The target was a RusA family crossover junction endodeoxyribonuclease from Faecalibaculum rodentium: MKKTKSANGLIEFTIPGKPPRATGQMRKAVRTARGVRFYDPPHVAAARKTLLEGVKVHAPEAPLEGPVKLSCTWAFEAQRKKDCGTWKVTRPDTDNMQKLLKDVMTLAGFWKDDAQVAMETCRKVWTDEPGIAISVELLN

The starting design was a 65-residue minibinder: SRERVRRKFLKYKRFLERKYNEHMAAAAATNDAYERFHNKFIAGIYARLLRKAKEAYRKYLEENQ

This is the structural model for those sequences.
Amino acid sequence: MKKTKSANGLIEFTIPGKPPRATGQMRKAVRTARGVRFYDPPHVAAARKTLLEGVKVHAPEAPLEGPVKLSCTWAFEAQRKKDCGTWKVTRPDTDNMQKLLKDVMTLAGFWKDDAQVAMETCRKVWTDEPGIAISVELLN
Amino acid sequence: SRERVRRKFLKYKRFLERKYNEHMAAAAATNDAYERFHNKFIAGIYARLLRKAKEAYRKYLEENQ
């Protein structure tokens, strides 16, 4: 079993499943007996767990060291066949999507600190089978 | 009619083939790993749609023989 394809510092993979439409920007404040707490709604927490499970099997044996280029194509299930393969121009926003993914990839062990991501590209498209195509490249 | 269905299928098939070929050509034309990976990913969407369209048309012909 090959955990990563890290020849020359390149890891490419696709994870299946519906990408989250709600991201960390939907955190809620709740008053409890011990004060105000912030938490992710259940659907965001479930999305984090699913994403983590999807990416962790591709994490390198040791965290990548040095500057990283992270490039992603997020594919959301289209309602109409004619929209497949075209740009999705509705929420979620790409910055929120990438923040969630980078948090998850940090937890999965791709790098020690997502500050190492020095270059980043994100594309959002419609598809018949949802998933996320992910490319991680050492810039050394 | 069967002829109308055939014409609609062929038009859709040609569209899907064109989109597939465009993205495969873009993947072949680039030296950037992500551009190649992305374009192959998109081409795959059109390839799946094409397979589904061919299967649906075949079933239509079987049901309307």

The site was a face of the target's β-sheet and its adjoining loops, with the binder's second helix lying across it. At one end, binder Asp32 and Glu35 paired with target Lys69 and Arg123. In the middle, binder Tyr34, Phe37, His38 and Phe41 covered the strands around target Thr73 and Ala133. At the far end, binder Ile45 and Leu49 met target Cys84, while binder Arg48 and Lys52 faced the acidic Asp128–Glu129 loop. Nothing was measured: all structures and outcomes here came from a structure prediction model.

Round 1 tried F37W+F41L, and predicted affinity fell far below that of the starting design, the initial reference. Binder Phe37 had rested on target Glu12, Phe13, Ala133 and Ile134, and Phe41 on target Thr73, Ala75 and Ala133. With one ring enlarged and the other removed, the model found no convincing pose, and either mutation could have been responsible.

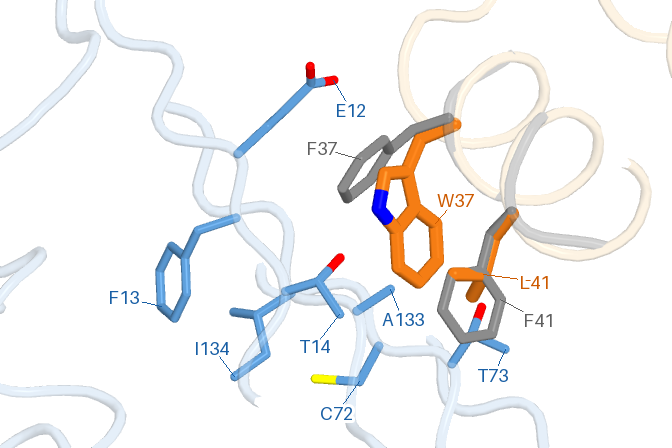
F37W+F41L laid onto the earlier pose, with old side chains gray, new ones orange and target residues, including Glu12, Phe13, Thr73 and Ala133, blue. Throughout, dashed lines are the polar contacts of just the one model drawn; a bond that most other predictions lack is treated as absent in the text.

In round 2, the computed effect of E35T+F37Y was severely detrimental. Threonine could not reproduce binder Glu35's salt bridge to target Arg123, and tyrosine added a hydroxyl to a ring lying against the sheet. No reliable complex emerged to show which mattered.

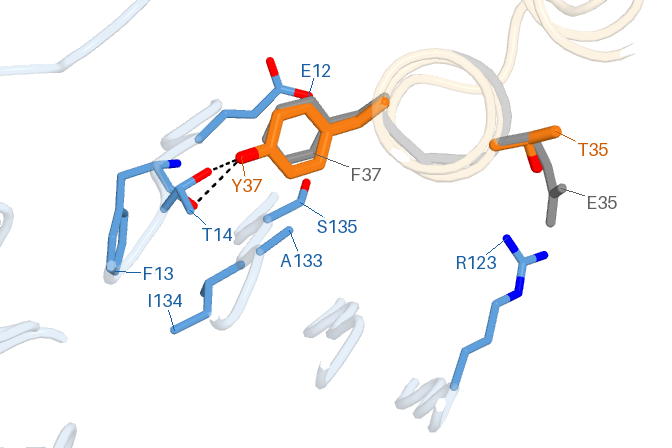
E35T+F37Y with target Glu12, Phe13, Arg123 and Ala133.

Round 3's F41W variant was predicted to bind much worse. This mutation alone left the placement uncertain, suggesting that an indole fitted poorly in the space over target Thr73, Ala75 and Ala133.

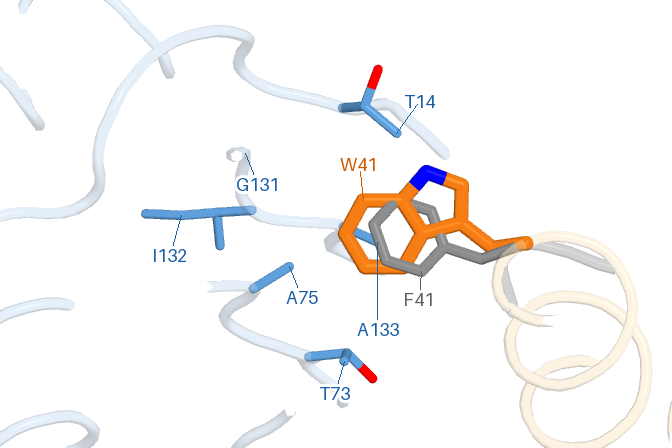
F41W beside target Thr73, Ala75 and Ala133.

Given Y12W+Y34N+H38F+L49V, the round 4 variant was expected to surpass the reference, and it took its place. Binder Tyr12, on the first helix, had only grazed target Lys81; tryptophan lay against both Lys81 and Lys82, whose aliphatic stems suit a broad ring. Binder Asn34 gave up tyrosine's hydrogen bonds to target Thr73 and the Cys72 backbone, bonding instead to Ser71 and Ser135. Binder Phe38 kept histidine's packing on target Thr73 and Arg123 without its hydrogen bond, and Val49 retained leucine's partners, target Cys84 and Asp128. The credit could not be divided among the four.

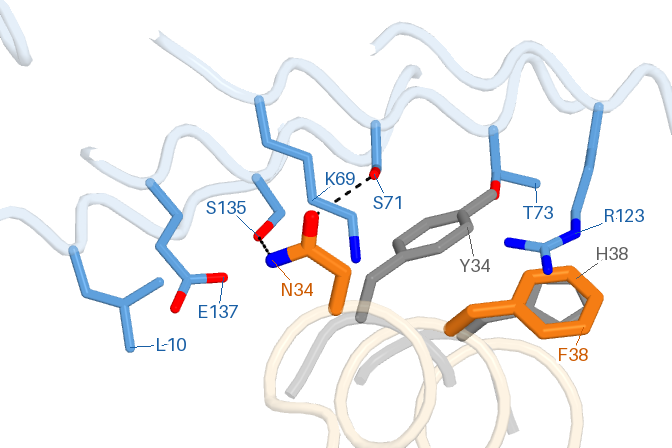
Y34N+H38F among target Lys69, Ser71, Thr73, Arg123 and Ser135.

Round 5 made W12D+I45L+R48H+V49K, and modelled affinity dropped sharply, with no trustworthy pose. Charges had replaced the binder's nonpolar contacts at 12 and 49, the side chain against target Cys84 and Thr127 had changed shape, and the arginine serving the acidic loop was gone. Any of these might have hurt.

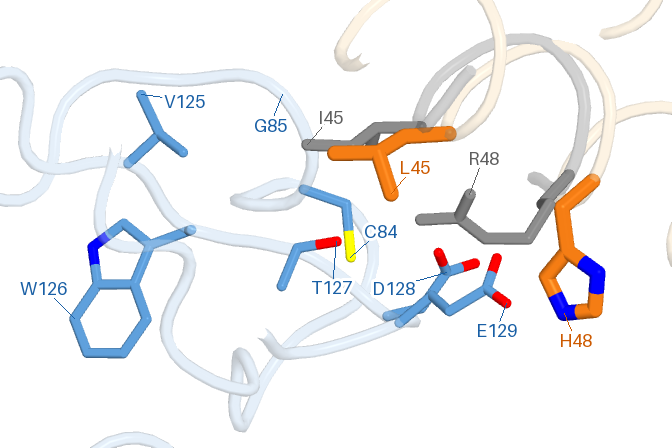
I45L+R48H near target Cys84, Thr127, Asp128 and Glu129.

The predicted effect of R48K, in round 6, was detrimental. Binder Arg48 had formed salt bridges to both target Asp128 and Glu129, whereas lysine held only Glu129, and binder Val49 also lost touch with Asp128. Charge alone was apparently insufficient; arginine's longer reach and broad guanidinium probably let it span the pair.

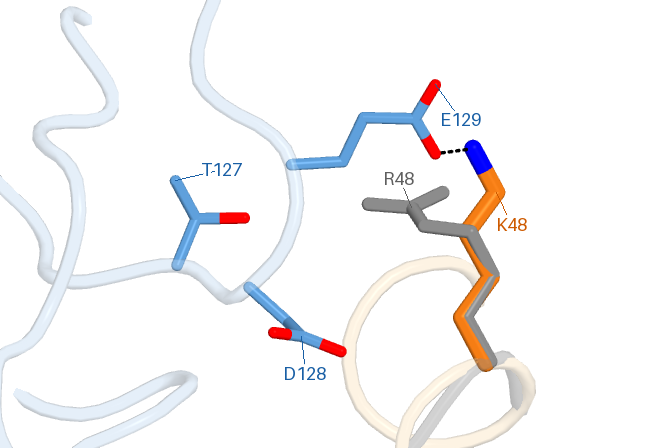
R48K facing target Thr127, Asp128 and Glu129.

Round 7's N34Y+I45N variant was modelled as binding far worse and could not be placed with confidence. Tyrosine at 34 had been compatible with a defined pose in the starting design, so some suspicion fell on putting a polar amide where binder Ile45 had covered target Cys84 and Thr127. Neither mutation was tested alone, however.

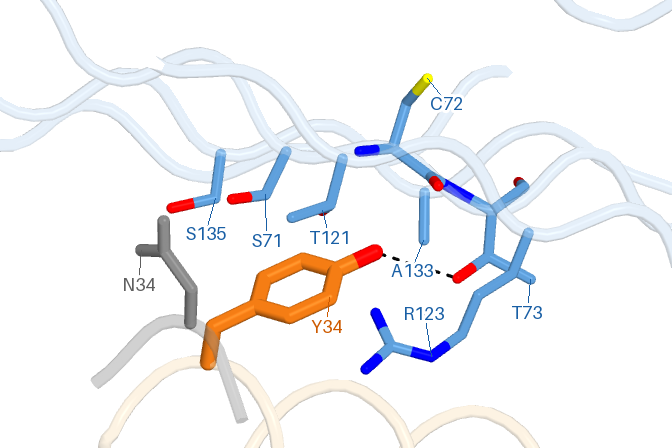
N34Y with target Ser71, Thr73, Arg123 and Ser135.

With D32W+F37W, round 8 was expected to fall short of the reference. Binder Trp32 leaned on target Lys69 but could not replace aspartate's salt bridge. Binder Trp37 stayed on target Glu12, Phe13 and Ala133 while losing Ser135. Tryptophan at 37 could therefore be accommodated, though it reached nothing new.

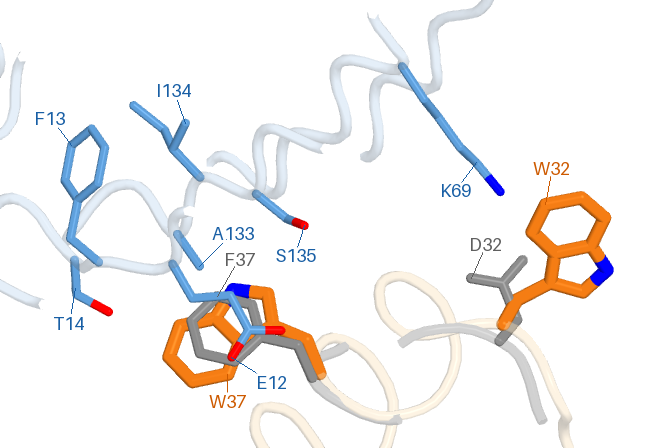
D32W+F37W with target Glu12, Phe13, Lys69 and Ala133.

Round 9 introduced F41Y+I42M, which raised predicted affinity and became the reference. Binder Tyr41 kept phenylalanine's footing and also touched target Thr14, although that contact did not persist in later models. Binder Met42 held target Val125, as isoleucine had, and extended to Gly85. Both plausibly covered a little more surface, tyrosine without the width of the indole tried earlier, but their contributions were not separated.

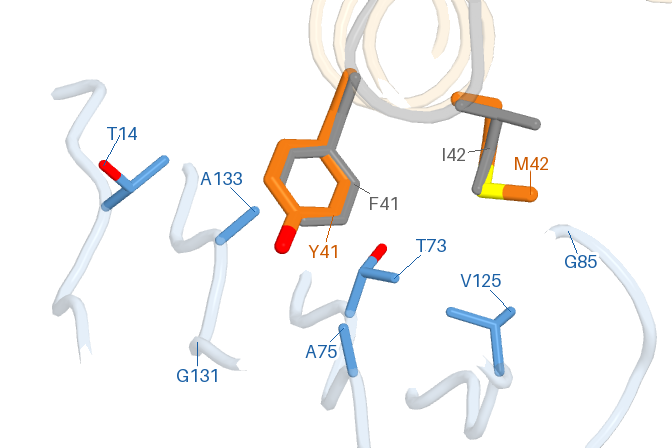
F41Y+I42M over target Thr14, Thr73, Gly85, Val125 and Ala133.

In round 10, F37L+R48N had an unfavorable computed effect. Binder Leu37 kept target Glu12 and Ser135 but no longer reached Phe13, Ala133 or Ile134. Binder Asn48 merely rested on target Glu129, forfeiting arginine's salt bridges and its hydrogen bond to Thr127. Both smaller side chains had left useful contacts unmade.

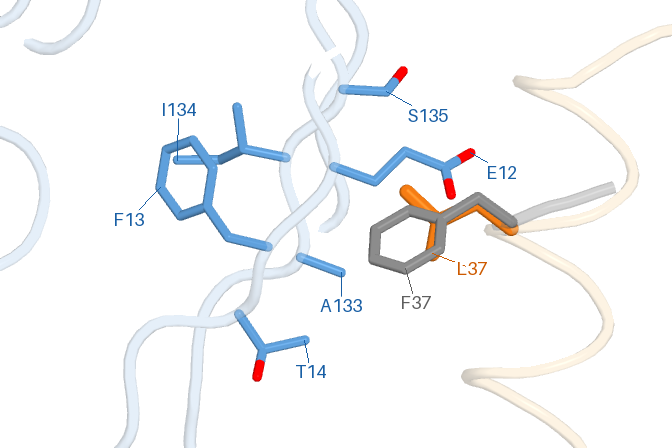
F37L near target Glu12, Phe13, Ala133, Ile134 and Ser135.

The D32E variant of round 11 was predicted to bind better and was carried forward. Like aspartate, binder Glu32 paired with target Lys69 while sitting near the like-charged Glu137. Nearby, binder Asn34 exchanged its hydrogen bond to target Ser135 for bonds to Lys69 and Ser71. The extra methylene may have eased the local geometry, but the contacts did not clearly explain the gain.

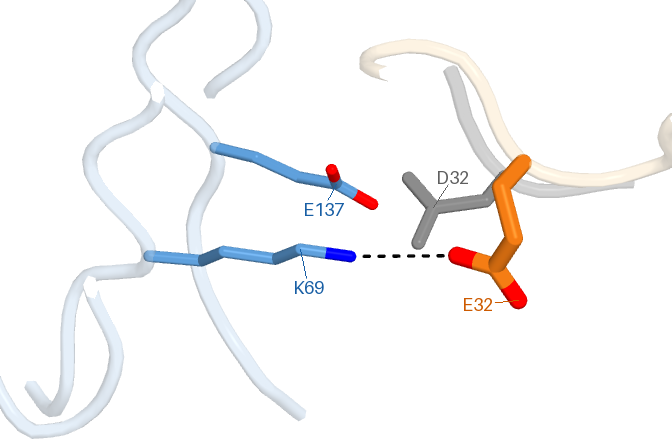
D32E with target Lys69 and Glu137.

Given F38E, round 12 was expected to bind less well than the reference. Binder Glu38 gained a salt bridge to target Arg123, but binder Glu35 lost its own, and the ring's packing on target Thr73 and Arg123 disappeared. The mutation had seemingly just moved an ion pair at the cost of a packed surface.

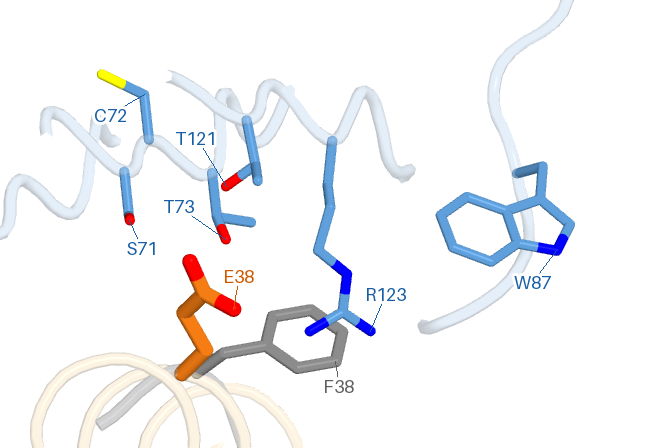
F38E beside target Thr73, Trp87 and Arg123.

Round 13 tried E35K+Y41L, and predicted affinity was far lower. The binder now carried a positive charge where it had paired with target Arg123, and lacked the ring over Thr73, Ala75 and Ala133. Both were plausible liabilities, but there was no dependable pose to inspect.

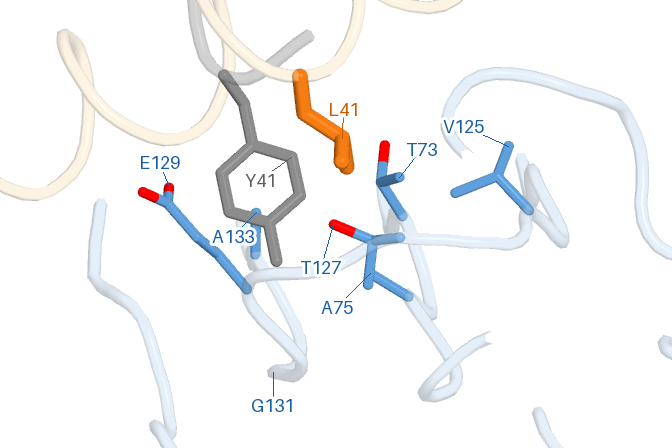
Y41L above target Thr73, Ala75 and Ala133.

The modelled effect of E35Q+F38N+Y41M+R48N, in round 14, was strongly detrimental. These mutations neutralized the binder's partners for target Arg123 and the acidic loop and removed two central rings. The docking became uncertain, and no single loss could be blamed.

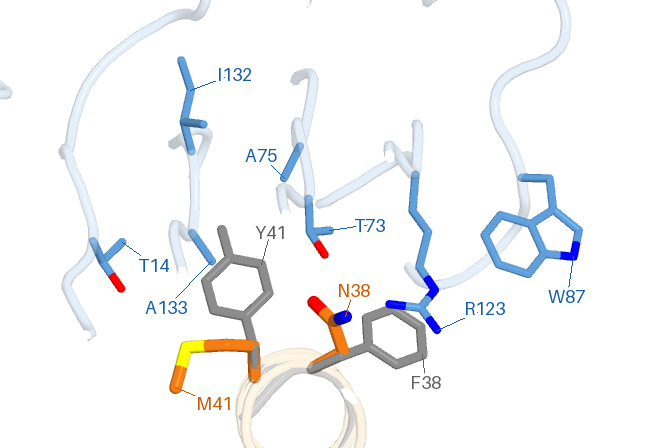
F38N+Y41M laid onto the earlier pose, with target Thr73, Ala75, Arg123 and Ala133.

Round 15's A33N variant was predicted to bind about as well as the reference, which was retained. Binder Asn33 kept alanine's contact with target Leu10 and added a hydrogen bond to Glu137, which was no longer close to binder Glu32. A bond at the edge of the site, competing with water, may simply have been worth little.

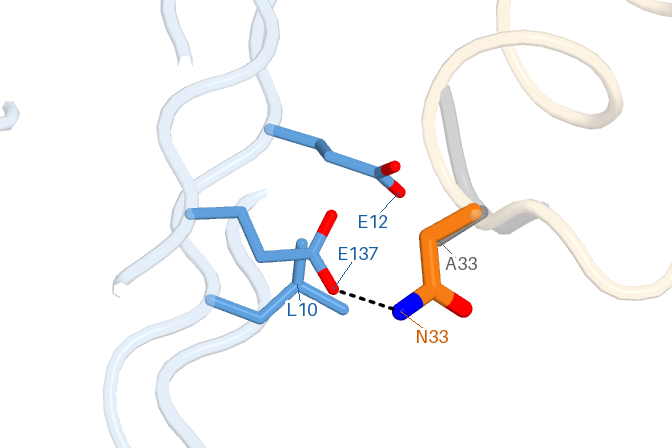
A33N with target Leu10, Glu12 and Glu137.

With W12Y+N34Y+Y41F+Y46F, round 16 was expected to fall far short of the reference. Binder Tyr12 only brushed target Lys81 and Lys82, and binder Tyr34 lay on target Ser71 and Ser135 without asparagine's hydrogen bonds. Binder Phe41 kept the same partners, while Phe46 lost the hydroxyl that had bonded to the backbone of target Gly85. Several modest losses may have added up.

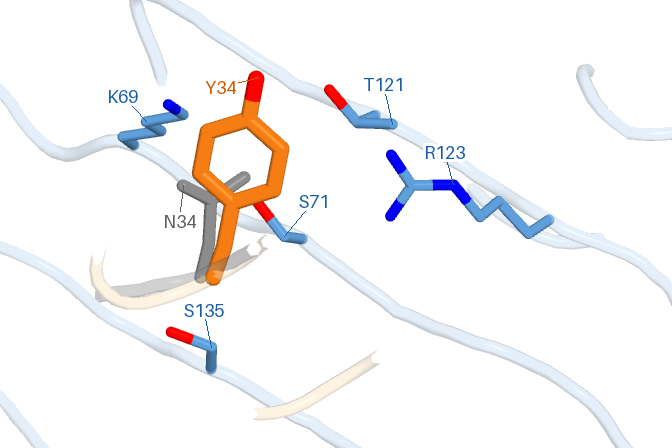
N34Y among target Lys69, Ser71, Arg123 and Ser135.

The best design was that of round 11, carrying Y12W+D32E+Y34N+H38F+F41Y+I42M+L49V, with a confidently modelled interface and far better predicted binding than the start: SRERVRRKFLKWKRFLERKYNEHMAAAAATNEANERFFNKYMAGIYARVLRKAKEAYRKYLEENQ

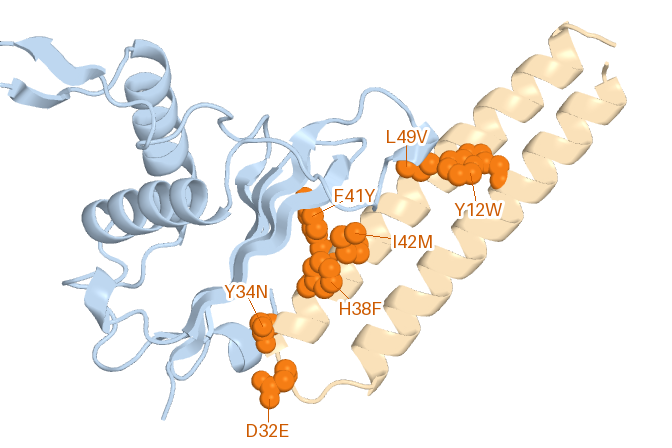
The final complex, with the target pale blue, the binder pale orange and side chains that differ from the start as orange spheres.

Overall, the predictions favored a helix with an aromatic center and complementary charges at each end. On the binder, that meant Phe37, Phe38 and Tyr41 over the sheet, followed by nonpolar Met42, Ile45 and Val49 against the target's Val125 and Cys84 region. At one end, they favored glutamate at binder 32 and 35 for target Lys69 and Arg123, with a small hydrogen-bonding Asn34 between them. At the other, they favored Arg48 for target Asp128 and Glu129, accompanied by Lys52, which was never varied. Binder Trp12 against target Lys81 and Lys82, and Tyr46 bonded to target Gly85, completed the interface.

Single mutations gave the firmest guidance: the model preferred glutamate to aspartate at 32, gained nothing from asparagine at 33, and disfavored tryptophan at 41, glutamate at 38 and lysine at 48. Replacing Phe37, Glu35 or Ile45, or removing the ring at 41, also looked best avoided, although those changes were only ever seen in combination with others.